# Side-chain changes in a nanobody designed against a DUF1922 protein

The surface covered by this nanobody combines strands and loops rich in lysine, arginine, threonine and aromatic residues with a neighboring helical face. It belongs to a DUF1922 domain-containing protein from Candidatus Bathyarchaeota archaeon, and the sequence shown may be one domain of that protein. All structures and binding outcomes described here are computational predictions, not experimental measurements.

Target sequence: MKASSRKRYGIFRCRKCGGFNLAQLNFKTKTCPYCGARNSLSKVKFLAYASTWRAASEAVRRLKRLNK

Starting nanobody: QVQLQESGGGLVAAGGSLRLSCAASGNTSSIRMVGWYRQAPGKERELVASIASNGGADYADSVKGRFTISRDNAKNTVYLAMASLKPEDTAVYYCAAVAGRRYGGDPYGFYGYFYWGQGTQVTVSS

Predicted starting complex, target first:
């Protein structure tokens, strides 16, 4: 694993409601903004990764269009 | 539609404490999540703590145990209590609010309206 932060963001579905969540990967948890459930980032399945906030936001929009 | 005003920044010695405030006005009922971001010179802005409308809080690894995010709904104000400050915490700190109807408050810019404060400088001297 490199010292660089090439994968800074990950996208996953909330364990409770299934809503797409975007998390910064130097966190251990993400509280879902839709239903309030706390998701452990060590336990979620990441659907995509991005190195910048902008790229992560675009990935979420793409995944929603594909209904993934 | 939402205005955010930060306060509480300044110069502090390493090991010291500061409390930042983010006062929200305007359409505050639409806010789903408030986050504190920071940006040091030459670095990308990064999230350090966030709090959802239900009170759930999340922290970056580098600040967990030292920073506490909280909210006072009566004052429409979110706080960042920073303790055990290090020179590495030196940055401009911004509060940001995510507001939106359908997909709500993802502080990473997810389809919601994303509002920023002006920033407040925190400088931690060694």
């Amino acid at each position: 694993m490199k010292a660089s932060s090439r994968k800074r963001y990950g996208i996953f579905r909330c364990r409770k409601c299934g809503g797409f969540n975007l998390a910064q990967l130097n966190f251990k948890t993400k509280t879902c903004p839709y239903c309030g459930a706390r998701n452990s980032l060590s336990k979620v399945k990441f659907l995509a990764y991005a190195s910048t906030w902008r790229a992560a936001s675009e990935a979420v929009r793409r995944l929603k269009r594909l209904n993934k | 539609q939402v205005q955010l005003q930060e306060s509480g920044g300044g110069l502090v010695a390493a090991g010291g404490s500061l409390r930042l405030s983010c006062a929200a006005s305007g359409n505050t009922s639409s806010i789903r999540m408030v986050g504190w971001y920071r940006q040091a010179p030459g670095k990308e802005r990064e999230l350090v703590a966030s709090i959802a409308s239900n009170g759930g809080a999340d922290y970056a690894d580098s600040v967990k145990g030292r920073f506490t995010i909280s909210r006072d709904n009566a004052k429409n104000t979110v706080y960042l209590a920073m303790a055990s400050l290090k020179p590495e915490d030196t940055a401009v700190y911004y509060c940001a609010a995510v507001a939106g109807r359908r997909y709500g408050g993802d502080p990473y810019g997810f389809y919601g309206y994303f509002y920023w404060g002006q920033g407040t400088q925190v400088t931690v001297s060694s």

Numbering is sequential along each chain, not by an antibody scheme. In the starting model, the binder's CDR2 lies along target T29–T31, G36 and R38, while CDR1 meets K30 and P33. CDR3 reaches target Y34 and R61, and the framework contacts R8, Q24 and N26–K28. Every change is made in the binder, and each mutant is compared with the parent sequence, the leading design at that point.

## D58Q+Y108V

D58 in CDR2 lies against target F27 and T29–T31 and hydrogen-bonds to T29 and T31, whereas Y108 in CDR3 has no lasting contact. The mutant is expected to reduce affinity sharply, and it yields no reliable binding geometry. Replacing the short carboxylate with a longer, neutral amide plausibly disrupts the threonine bonds, although the two changes are not separated.

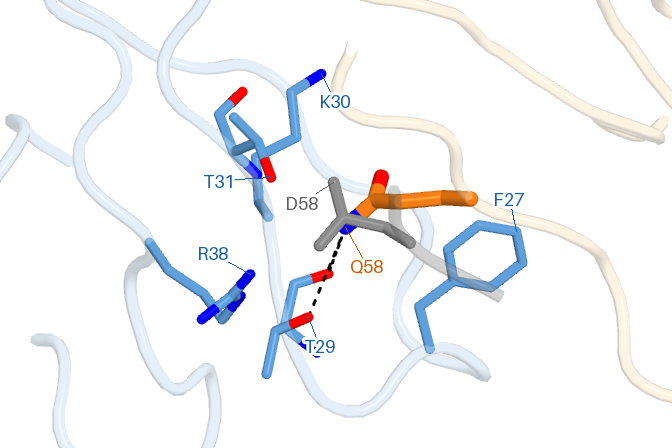
D58Q near target F27, T29, K30, T31 and R38, with the old side chain gray, the new one orange and target residues blue. Here and below, any dashes link polar atoms that lie close in one sampled model; some don't hold up in repeat predictions, and the text doesn't count them.

## F110Y

F110 in CDR3 rests against target Y34. Adding a hydroxyl to its ring is expected to hurt badly, and the complex can no longer be modelled with confidence. The ring may occupy a space too tight or too nonpolar for that group.

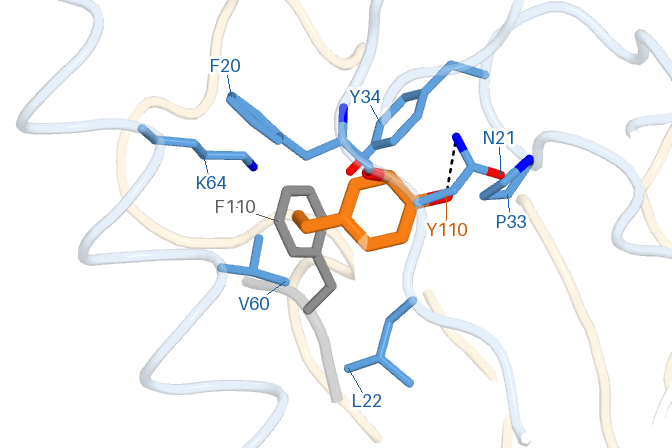
F110Y with target F20, L22, P33, Y34, V60 and K64.

## A57V+Y111V

A57 in CDR2 hydrogen-bonds through its backbone to target R38, and Y111 in CDR3 contacts target R61. This mutant underperforms in silico. It docks differently, with V57 disengaged and V111 against target A55. Branching at 57 or loss of the ring at 111 could be responsible.

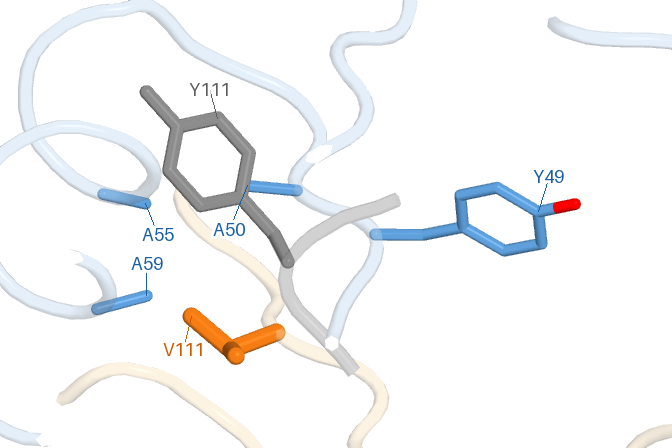
Y111V with target Y49, A50, A55 and A59, the parent overlaid on the mutant's pose.

## Y108G+F114Y

Neither Y108 nor F114, both in CDR3, holds a persistent contact with the target. Together the changes are expected to enhance affinity, and this mutant becomes the parent sequence. The new residues also stay clear of the target, so contacts do not explain the gain. An effect on loop shape is possible, but neither change can be credited alone.

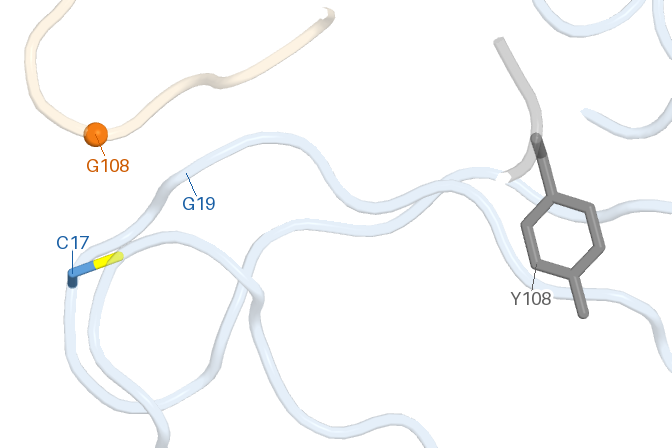
Y108G with target C17 and G19, the parent overlaid on the mutant's pose.

## A52L+P107G

A52 in CDR2 sits against target T31, and P107 in CDR3 grazes target Y34. A large loss of affinity is predicted, with no dependable placement of the binder. Leucine may crowd T31, or glycine may loosen a loop that proline holds in shape.

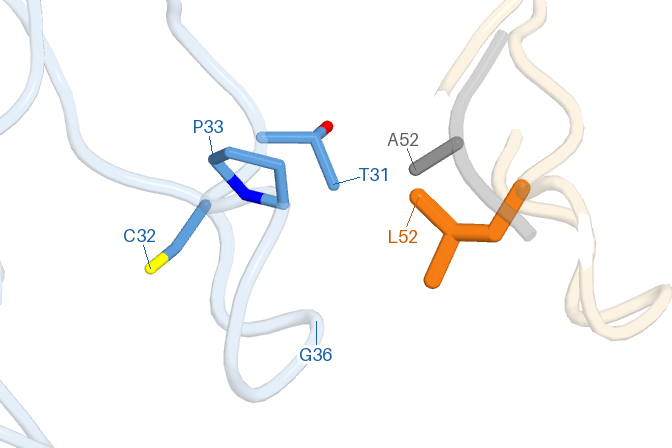
A52L with target T31, C32, P33 and G36.

## R32K+G108L

In the current parent, R32 in CDR1 leans on target Y34, while G108 remains out of contact. The mutant performs about equally in silico and is not retained. K32 only brushes target P33, and L108 only brushes target K64. Lysine preserves the positive charge, and position 108 appears to have room for a larger residue.

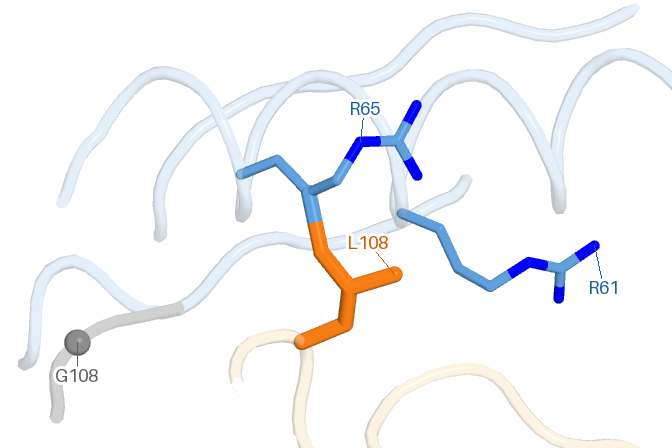
G108L with target R61 and R65, the parent overlaid on the mutant's pose.

## G56N

G56 in CDR2 makes only glancing contact with target T31 and R38. Asparagine here is expected to help, and it joins Y108G+F114Y in the parent sequence. N56 settles against both residues and hydrogen-bonds to the backbone of target G36. Elsewhere, binder D61 gains contact with target N26, and binder M33 loses target K30. The small amide probably fills a gap while satisfying a polar backbone group.

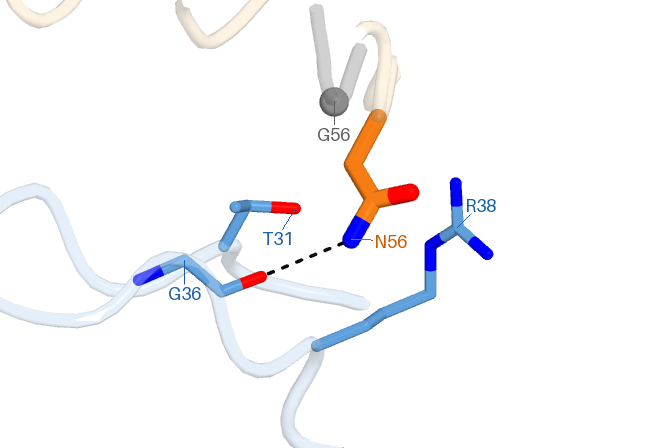
G56N with target T31, G36 and R38.

## Y111L

Y111 now lies against target W53 in the helical region. Leucine is expected to leave affinity essentially unchanged, so the parent keeps tyrosine. L111 contacts target Y9 and L22 instead, and the salt bridge from binder D106 to target K64 disappears. The new hydrophobic contacts may offset those lost, suggesting that an aromatic ring is not essential here.

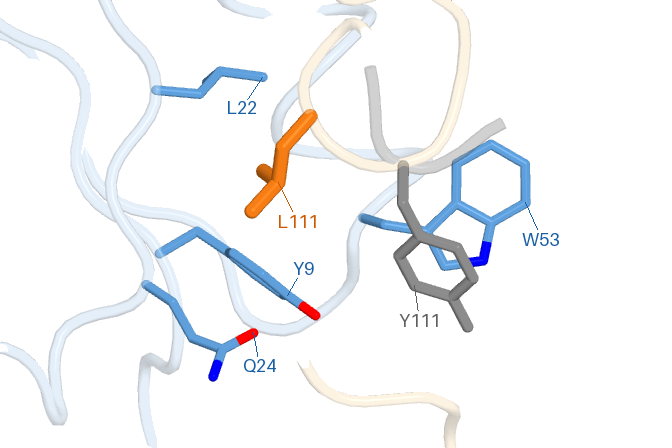
Y111L with target Y9, L22, Q24 and W53.

## R32K+N56G

R32 hydrogen-bonds to the backbone of target P33 in this parent, and N56 engages target T31, G36 and R38. The pair is expected to reduce affinity. K32 and G56 keep only marginal contact, with P33 and T31 respectively. Binder M33 and A52 regain target K30 and T31, but the D106 salt bridge is lost. Reversing G56N is the likelier cause, since R32K was tolerated alongside G108L.

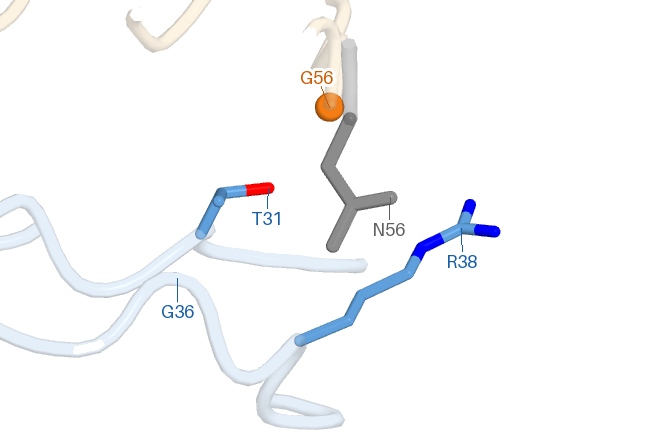
N56G with target T31, G36 and R38.

## R32E

This change reverses the charge of R32, which bonds to the backbone of target P33. The mutant underperforms by a wide margin in silico. The binder shifts, E32 scarcely reaches P33, and D106 no longer pairs with target K64. Glutamate cannot donate a hydrogen bond to a backbone carbonyl, which may explain why it is disfavored here despite the target's many basic residues.

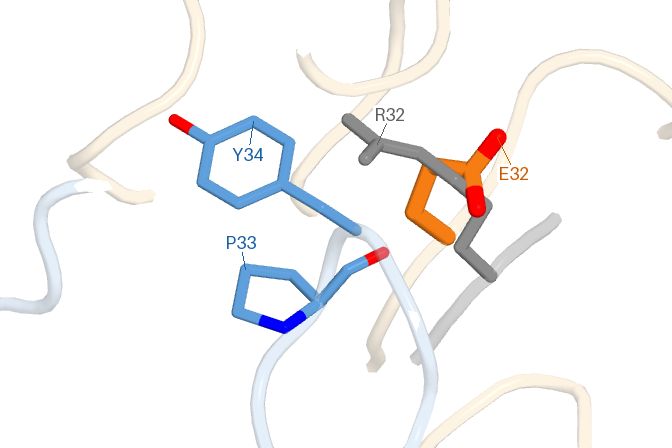
R32E with target P33 and Y34.

## D58W

D58 retains its contacts with target F27 and T29–T31, including the threonine hydrogen bonds, and now forms a salt bridge with target R38. Tryptophan is expected to hurt severely, and no credible bound arrangement emerges. The bulky, uncharged ring probably neither fits this site nor replaces its polar interactions. This single change supports the suspicion raised by the D58Q mutant.

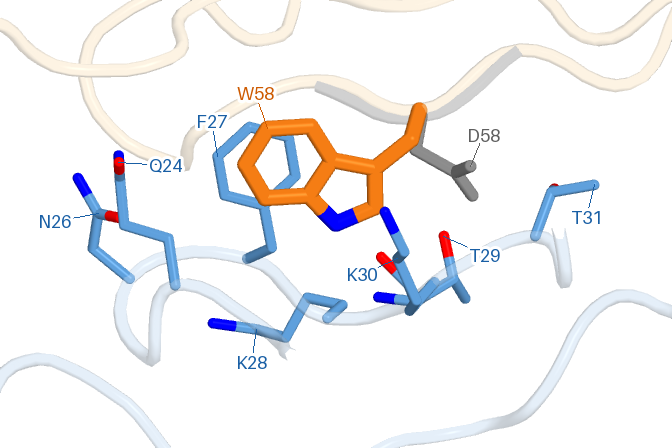
D58W with target Q24 and N26–T31, the mutant overlaid on the parent's pose.

## G105N

The backbone of G105 in CDR3 hydrogen-bonds to target R61. Predicted affinity stays about level, and the parent sequence is kept. N105 forms no consistent contact with the target, suggesting that this backbone bond contributes little or is compensated elsewhere.

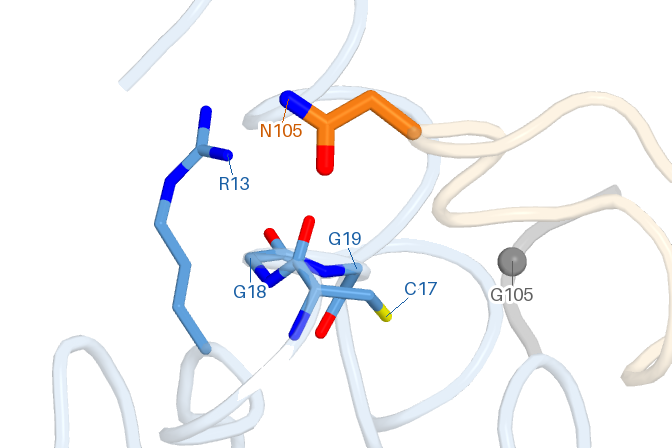
G105N with target R13, C17, G18 and G19, the parent overlaid on the mutant's pose.

## N56G+D106H

N56 contacts target T31, G36 and R38, while D106 in CDR3 pairs with target K64. These changes are expected to reduce affinity greatly. G56 just skims T31, and H106 is disengaged. Binder M33 and A52 again recover target K30 and T31, while binder D61 loses its packing against N26. The drop exceeds that of R32K+N56G, hinting at an added cost from histidine. The missing salt bridge is an incomplete explanation, because Y111L loses it without penalty.

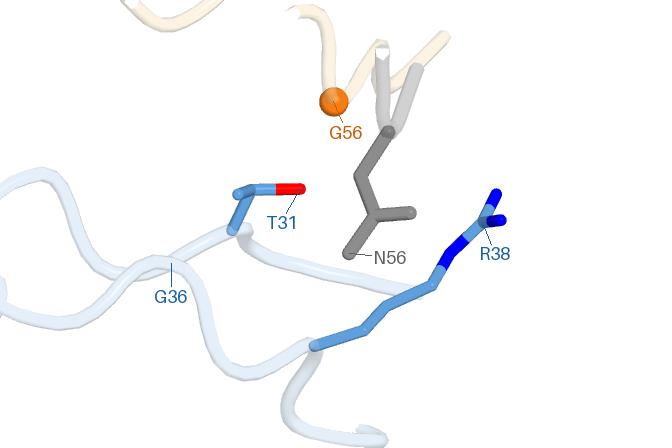
N56G with target T31, G36 and R38.

## A52N+G112I

A52 lightly contacts target T31, as G112 in CDR3 does target W53. In silico the mutant underperforms severely, leaving its binding mode unresolved. Both changes enlarge small residues at the interface, so crowding is plausible. The result echoes A52L+P107G, though neither mutant isolates position 52.

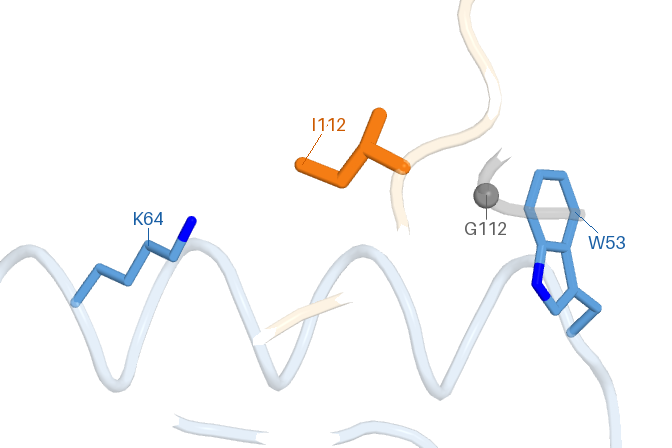
G112I with target W53 and K64.

## M33G

M33 in CDR1 nestles against target T31 and P33. Removing its side chain is expected to cause a steep fall in affinity. The binder adopts another orientation, in which G33 has only slight contact with P33. Methionine likely supplies nonpolar bulk that seats the binder, and glycine may also make the loop more flexible.

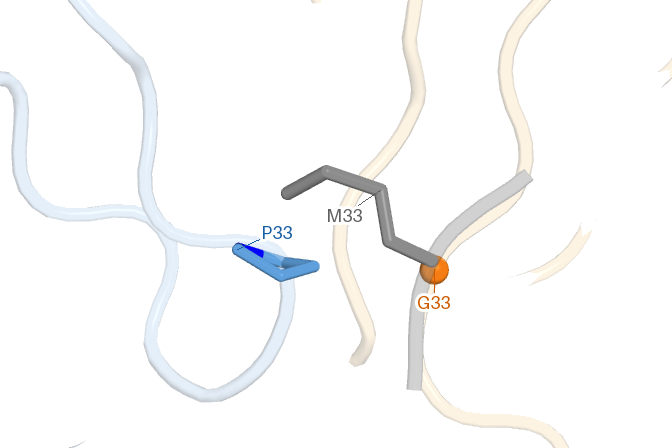
M33G with target P33, the parent overlaid on the mutant's pose.

## R32F+Y111R

R32 bonds to the backbone of target P33, and Y111 rests on target W53. The combination is expected to hurt. F32 lies against P33 without the hydrogen bond, and R111 finds no stable partner, although binder D106 gains packing against target K64. Either the lost donor at 32 or a positive charge near the basic helical face could account for the decline.

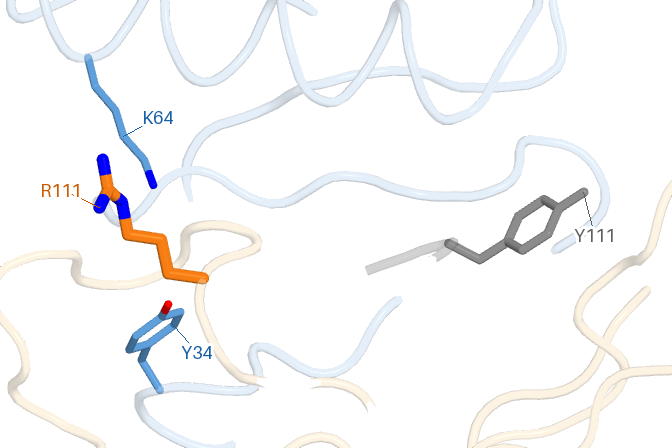
Y111R with target Y34 and K64, the parent overlaid on the mutant's pose.

## What the predictions favor at this surface

The best design overall carries G56N+Y108G+F114Y. It far outperforms the starting nanobody in silico, and its interface is modelled with confidence.

Final nanobody: QVQLQESGGGLVAAGGSLRLSCAASGNTSSIRMVGWYRQAPGKERELVASIASNGNADYADSVKGRFTISRDNAKNTVYLAMASLKPEDTAVYYCAAVAGRRYGGDPGGFYGYYYWGQGTQVTVSS

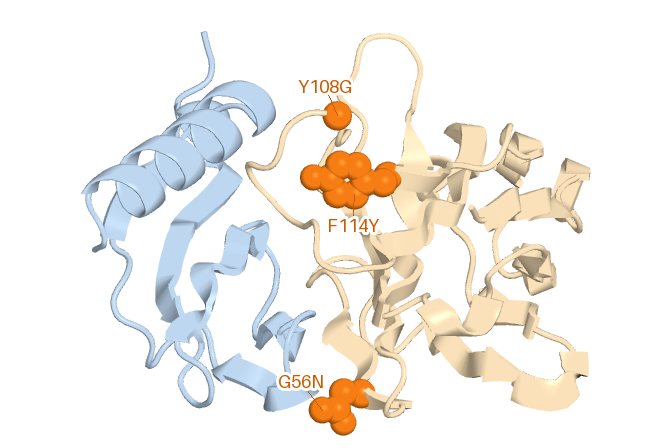
The final complex, with the target pale blue, the binder pale orange and side chains that differ from the start as orange spheres.

The predictions favor short polar side chains in CDR2. Binder D58 bonds to target T29 and T31 and pairs with R38, while N56 reaches the backbone of G36. Beside target P33, they favor methionine's bulk at binder position 33 and a positively charged hydrogen-bond donor at 32. In CDR3, phenylalanine is preferred over tyrosine at 110, and either tyrosine or leucine suits 111.

Other modelled contacts are worth preserving, although no single change tests them. Binder E44, D61 and D106 pair with target R8, K28 and K64. Binder L47 and A60 cover target F27, and Y103 engages target L22, K30, P33 and Y34.

The clearest changes to avoid are tryptophan at 58, glutamate at 32, glycine at 33 or 56, and a hydroxyl on F110. Enlarging A52, A57 or G112, or replacing D106 or P107, also looks unfavorable, but that evidence comes only from paired changes.